User: How can a binder cover exposed leucines and small alanines on a largely helical surface while accommodating the arginines and glutamates around them? The target is a core-binding (CB) domain-containing protein from Burkholderiaceae.

Target: MSGRQLHRLSALRIAKEVAPGHYADGGGLYMQIADSGERSWVFRFRLDGRLREMGLGPVSRVSLGEARKLAASYREMVRDQIDPILARREQQRRQLLDISADANVTFREAAEAFICAREPEWRNRKHVQQWGNTLKRYAYPVIGEVRVRDIDTAMIVRILQPIWTKKAETARRVRGRIKAILDAETIMGHRTGSNPARSARLYD

Starting 81-residue minibinder: MSEFAEELFLLAYLLARAIKRVKNPEELINNFPDGYFGYDRSEKMKKYEKAFKKFGKSLLGKNSKEAFKDFIKKLREIEKE

Here is the predicted structure of the unmutated complex.
Amino acid sequence: MSGRQLHRLSALRIAKEVAPGHYADGGGLYMQIADSGERSWVFRFRLDGRLREMGLGPVSRVSLGEARKLAASYREMVRDQIDPILARREQQRRQLLDISADANVTFREAAEAFICAREPEWRNRKHVQQWGNTLKRYAYPVIGEVRVRDIDTAMIVRILQPIWTKKAETARRVRGRIKAILDAETIMGHRTGSNPARSARLYD
Amino acid sequence: MSEFAEELFLLAYLLARAIKRVKNPEELINNFPDGYFGYDRSEKMKKYEKAFKKFGKSLLGKNSKEAFKDFIKKLREIEKE
């Protein structure tokens, strides 16, 4: 990585360049012009013996000054043996998770989102309908409007106990579906602790 | 699907929830993929980024069921390449 000469680009040079290629600013920062004419900022670095490249955003949205700040920050990470690609991915993932978080999300809302997202993966449309109908019939009357963070084992027992012995197959499906939805919500930060659908004690 | 495809599925789910909570959903839909996918300039990563942006725009059309369906189908196509 060439790091001693910085700030080789200028607003004039950026406006002048039209040919596809990489135009160095120094310190691993480049302006890239794609074959399409699209202009973006790129940071090149070496970590663990490998030359890597990461995008910093389009020139239309990221100024030269902003690109330089990002590159300097990532150079420091590389000096500290921190992979800036992985760090950026984790930052982006965390920001999206924080925006999407809703401490008040109810079980019904979580279940509808879960089913909607999973529906194309399921090989049987009848299976999709069973998930919705089963949850609506057995789970929603007890926990549908309860915040996922507030669902406890007593509520799960209330759902399952009436059907556990007489409709054992249905009870197992209902329990499994509630468990899957609550596991997903735990991953998303909408609840903590053990999954009450796994912990519920059921008696014949 | 691969571990990467499973991560993308989770991110799509998170995006679908996030666009309901921001003032400018179009900005989020454009900016998140740029930040997340921009490290790898391969044609395959460009296809993932394009698919994800299209997914986000489809969510604005208020047909989230179809958006997820199309996105998962596209992910599977890219995975086979």

Expert: It has to balance nonpolar packing against charge. All structures and binding outcomes here are computed, not measured. Each design mutates the reference, the best binder so far.

User: Is L14F with S64Q favourable for binding?

Expert: It is predicted to be neutral, so the reference stays. In binder helix 1, F14 keeps leucine's contacts with target L96, L97 and M188, trading S100 for I187. Binder position 64 only grazes target C116 either way.

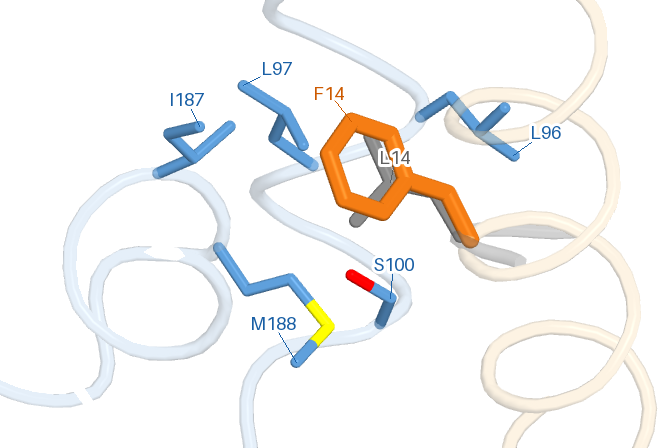
L14F near target L96, L97 and M188, with the old side chain gray, the new orange and the target blue. The close-ups each come from a single predicted structure, whose polar contacts are dashed; the description keeps to bonds found in a majority of the models.

User: Would Y13D with L14F strengthen the grip?

Expert: No, predicted binding stays roughly level, and neither is kept. Binder D13 still touches target M188 but loses tyrosine's packing on A113 and hydrogen bond to E185. New contacts from binder R17 and Y36 may compensate.

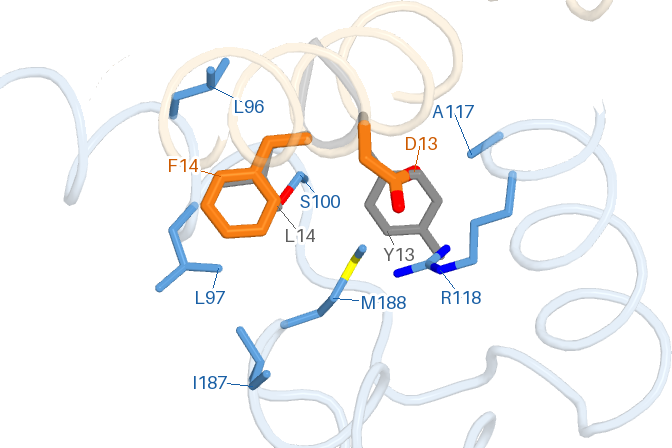
Y13D and L14F near target L96, L97 and M188.

User: Would you keep F9H with A18H?

Expert: Drop it; predicted binding suffers. In the reference, binder F9 rests on target A117, and binder A18 on target I99 and S100. Histidine may crowd the alanine's space, but the variant has no reliable placement to confirm that.

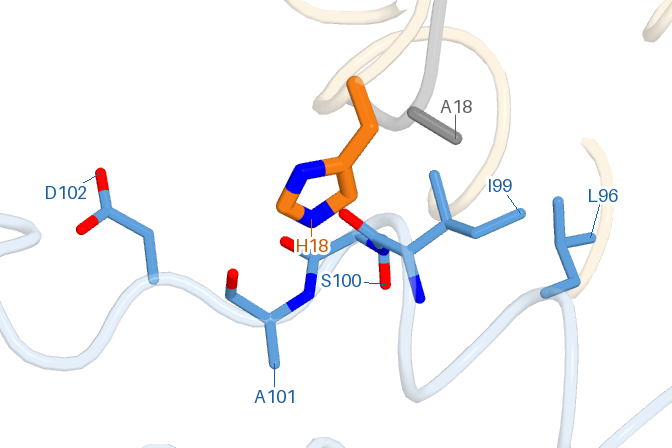
A18H overlaid on the earlier pose, near target I99 and S100.

User: How does F9D with N31S fare?

Expert: About equally in the predictions, so the reference stands. Binder D9 loses target A117 and sits near the like-charged E121, while binder position 31 remains marginal. The contacts don't explain why this costs so little.

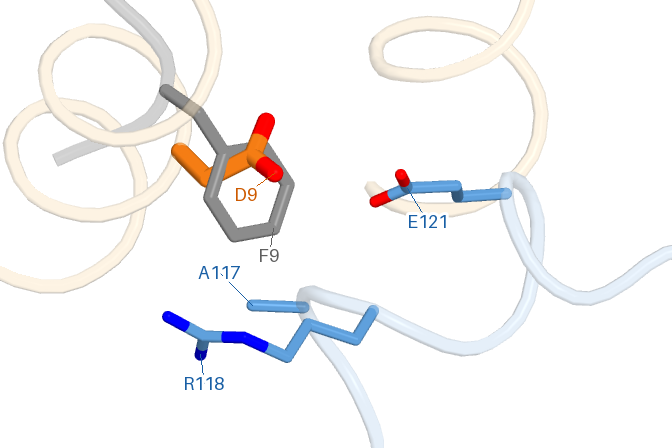
F9D near target A117 and E121.

User: Are L10N, R17F and N31E favourable together?

Expert: Yes, they are predicted to be favourable, and this becomes the reference. Binder F17 trades arginine's salt bridge to target E185 for packing on A103, V105 and E109. Binder N10 settles against target M188, while binder E31 only brushes target R61. The ring plausibly suits that partly nonpolar patch, though no mutation is isolated.

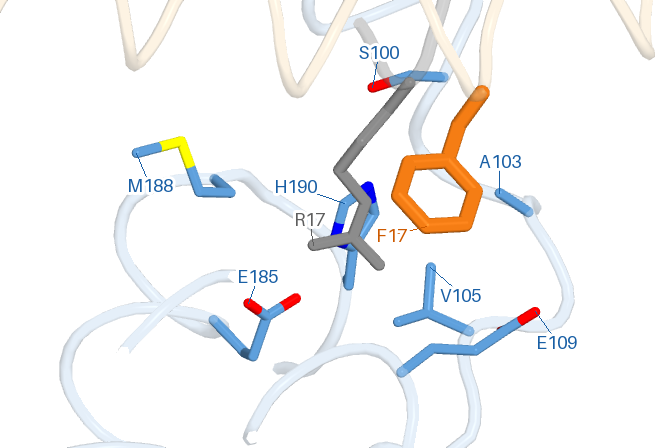
R17F near target A103, V105, E109 and E185.

User: Would F17L with I72W tighten the hold?

Expert: No, the modelled grip weakens. Binder L17 keeps target A103 and V105 but exchanges E109 for H190. In helix 4, binder position 72 moves from target C116 to P120. Either the lost ring or the added bulk could be responsible.

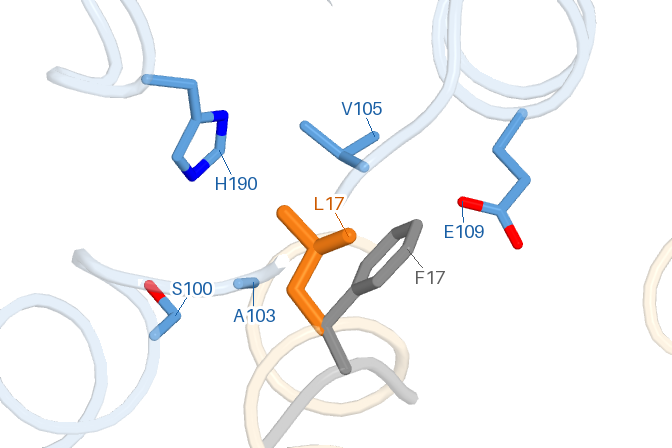
F17L near target V105, E109 and H190.

User: Keep or drop L11K with L28M?

Expert: Drop it; predicted binding suffers greatly, and no dependable pose emerges. The reference's L11 lies against target R93 and L96, so lysine may bring repulsion from that arginine. Binder L28 only skims target I99, and methionine's effect there is unknown.

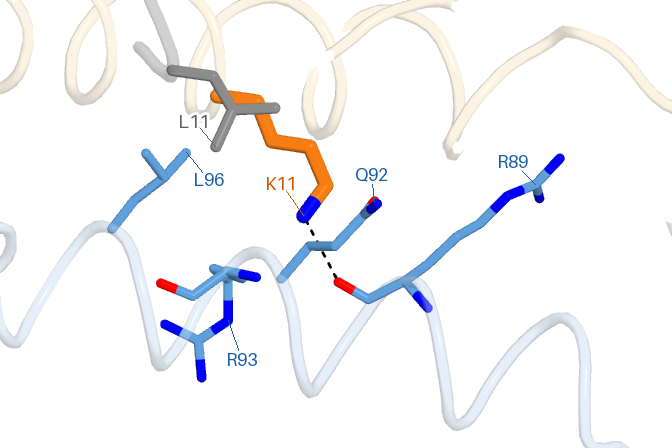
L11K near target R93 and L96.

User: How does R21K with L28F compare?

Expert: It is predicted to fare better and becomes the reference. In helix 2, binder F28 covers target L96 and I99, and binder V22 also gains I99. Binder K21 touches target D102 as arginine does. Fuller nonpolar coverage is a plausible reason, although the mutations are untested separately.

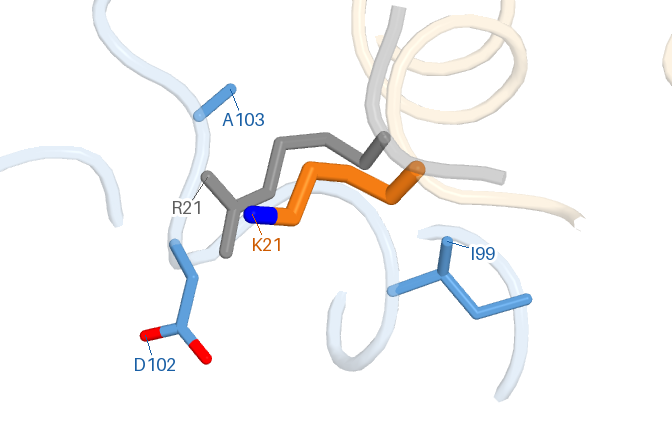
R21K near target I99, D102 and A103.

User: Is L11D with L15I a favourable change?

Expert: It is neutral in the predictions and is not carried forward. Both positions still touch target L96, and binder D11 and E7 gain salt bridges to target R93, while some backbone hydrogen bonds disappear elsewhere. That arginine may explain why an acid seems better tolerated here than lysine.

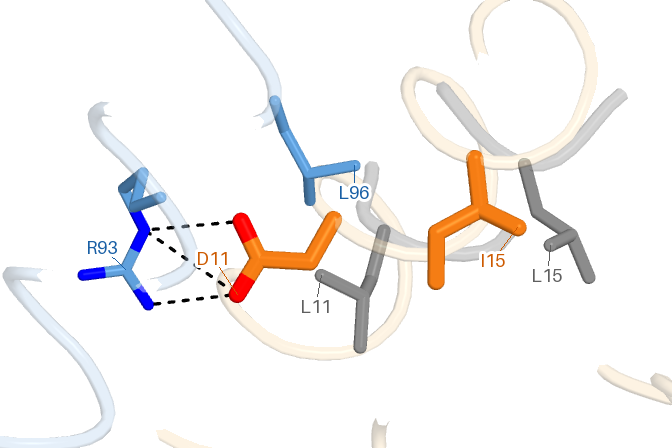
L11D and L15I near target R93 and L96.

User: Would F32Q with K65H strengthen binding?

Expert: No, it is expected to weaken it. Binder Q32 hydrogen-bonds to target Q92 but gives up the ring's packing on Q92 and L96. Binder H65 nearly loses target E112. The new polar bonds apparently don't repay the lost contact.

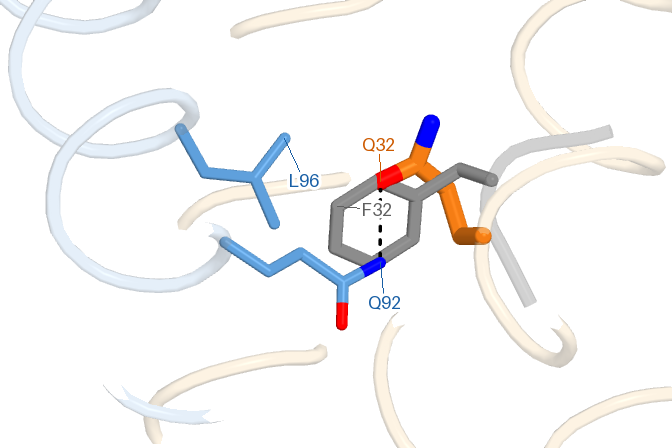
F32Q near target Q92 and L96.

User: Would you keep E6P, A18S and R41M?

Expert: Drop them; computed binding falls sharply, with no trustworthy pose. Proline may disrupt binder helix 1, serine adds polarity against target L96 and I99, and methionine cannot reproduce arginine's bonds to target Q32 and E53. Any could contribute.

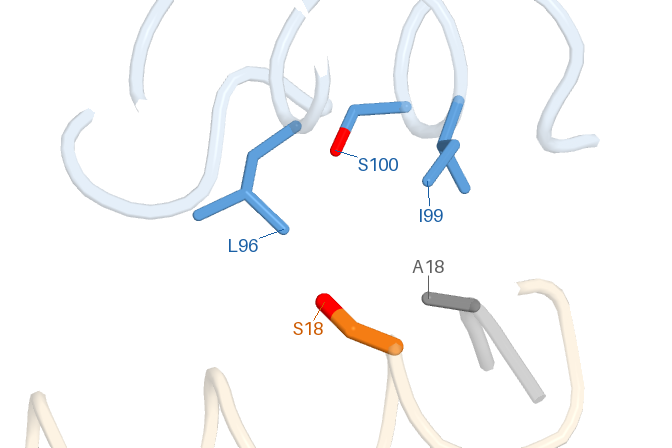
A18S near target L96, I99 and S100.

User: How does Y13W with L15W fare?

Expert: Far worse, by prediction. Binder W13 keeps tyrosine's packing partners but loses the hydrogen bond to target E185, and binder W15 still meets target L96. The missing hydroxyl or crowding may matter, though the contacts hardly explain so large a drop.

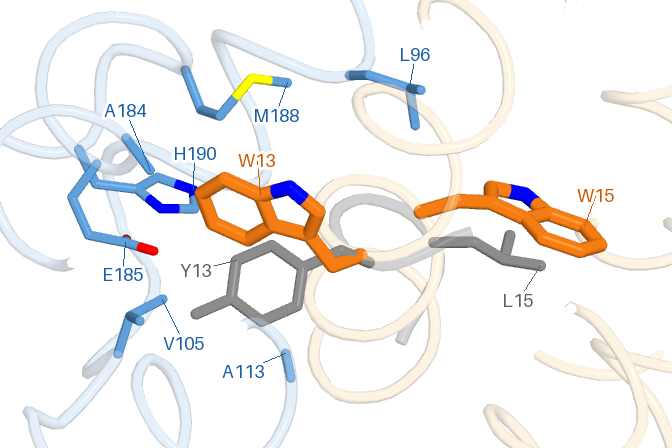
Y13W and L15W near target L96, E185 and M188.

User: Is F9W with K65L favourable?

Expert: Yes, the prediction is favourable, making this the reference. Binder W9 spans target A113 as well as A117, while binder L65 retains target E112. Binder F68 also gains target A113. A broad ring may suit the small alanines, but the pair shares the credit.

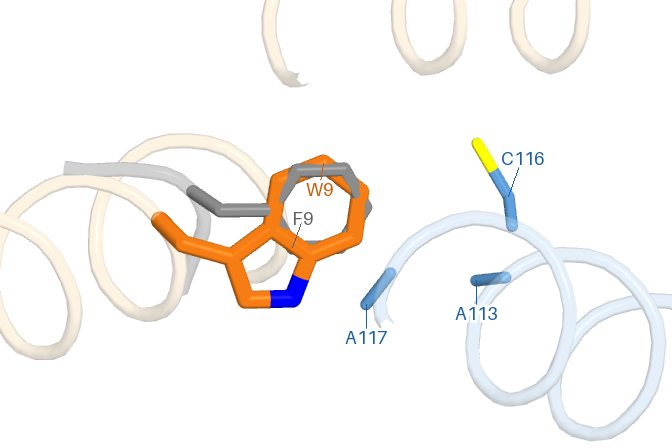
F9W near target A113, C116 and A117.

User: Would Y13H, L14Q and N30D improve the grip?

Expert: No, the predicted grip weakens. Binder H13 keeps the hydrogen bond to target E185 but loses A113 and H190. Binder Q14 adds hydrogen bonds yet loses target L97, and binder D30 makes no lasting contact. Reduced packing may outweigh the polar gains.

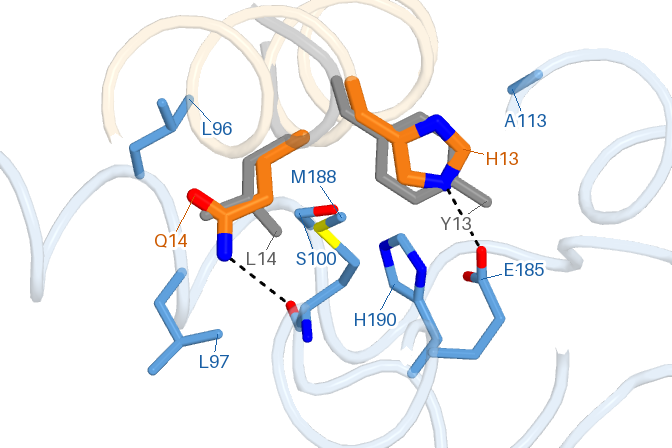
Y13H and L14Q near target L97, A113, E185 and H190.

User: Keep or drop F17L, Y36D and Y39Q?

Expert: Drop them; modelled binding suffers badly, and the binder shifts position. Binder D36 loses tyrosine's contacts with target R89 and Q92, binder L17 trades target V105 for A113, and binder loop position 39 stays peripheral. Removing these rings together may loosen both ends of the interface.

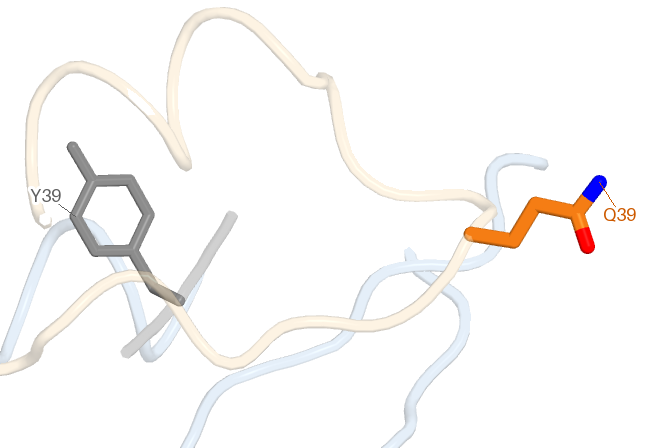
Y39Q with the old binder overlaid on the new pose and no target residue close enough to draw.

User: How do N10D, K21V and E31D fare?

Expert: They are predicted to fare far worse. In the reference, these positions touch target M188, D102 with A103, and R61, respectively. Adding an acid and removing a lysine may suit the target's acidic stretches poorly, but without a credible pose that remains conjecture.

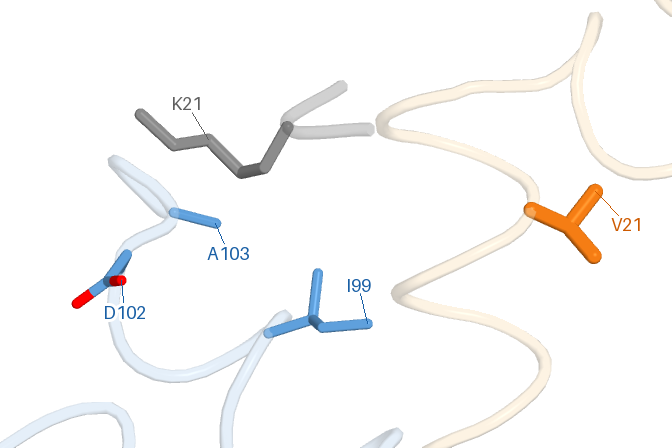
K21V overlaid on the earlier pose, near target D102 and A103.

User: Which design is best overall?

Expert: The one combining F9W, L10N, R17F, R21K, L28F, N31E and K65L. It has a confidently modelled interface and is predicted to bind far better than the start.

Its sequence: MSEFAEELWNLAYLLAFAIKKVKNPEEFINEFPDGYFGYDRSEKMKKYEKAFKKFGKSLLGKNSLEAFKDFIKKLREIEKE

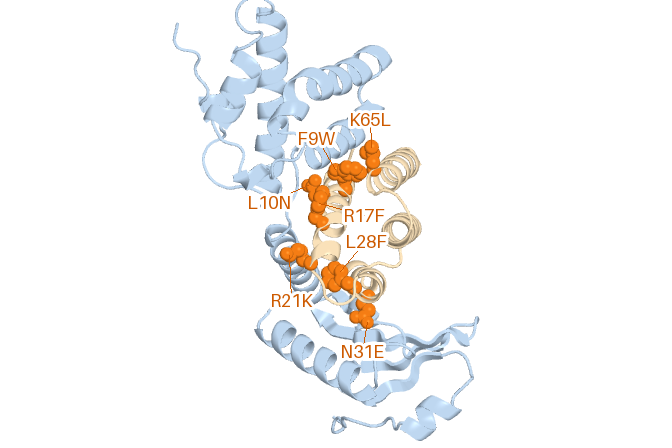
The final complex, with the target pale blue, the binder pale orange and mutated side chains as orange spheres.

User: What does this target want from a binder?

Expert: The predictions favor nonpolar coverage of target L96, L97 and I99, supplied by binder L11, L14, L15, a small A18, and the rings of F28 and F32. They also favor aromatics further out: binder W9 over target A113 and A117, binder F17 on target V105 and E109, and binder Y36 against target R89 and Q92. Binder Y13 combines packing with a hydrogen bond to target E185. Around the edge, binder K20, D34 and R76 pair with target E109, R61 and E121, respectively.

Because the mutations come in groups, individual preferences are inferences. The predictions argue against lysine beside target R93, polar or bulky replacements for binder A18, proline in helix 1, paired tryptophans at binder positions 13 and 15, and trading the packing of binder L14 or F32 for glutamine's hydrogen bonds.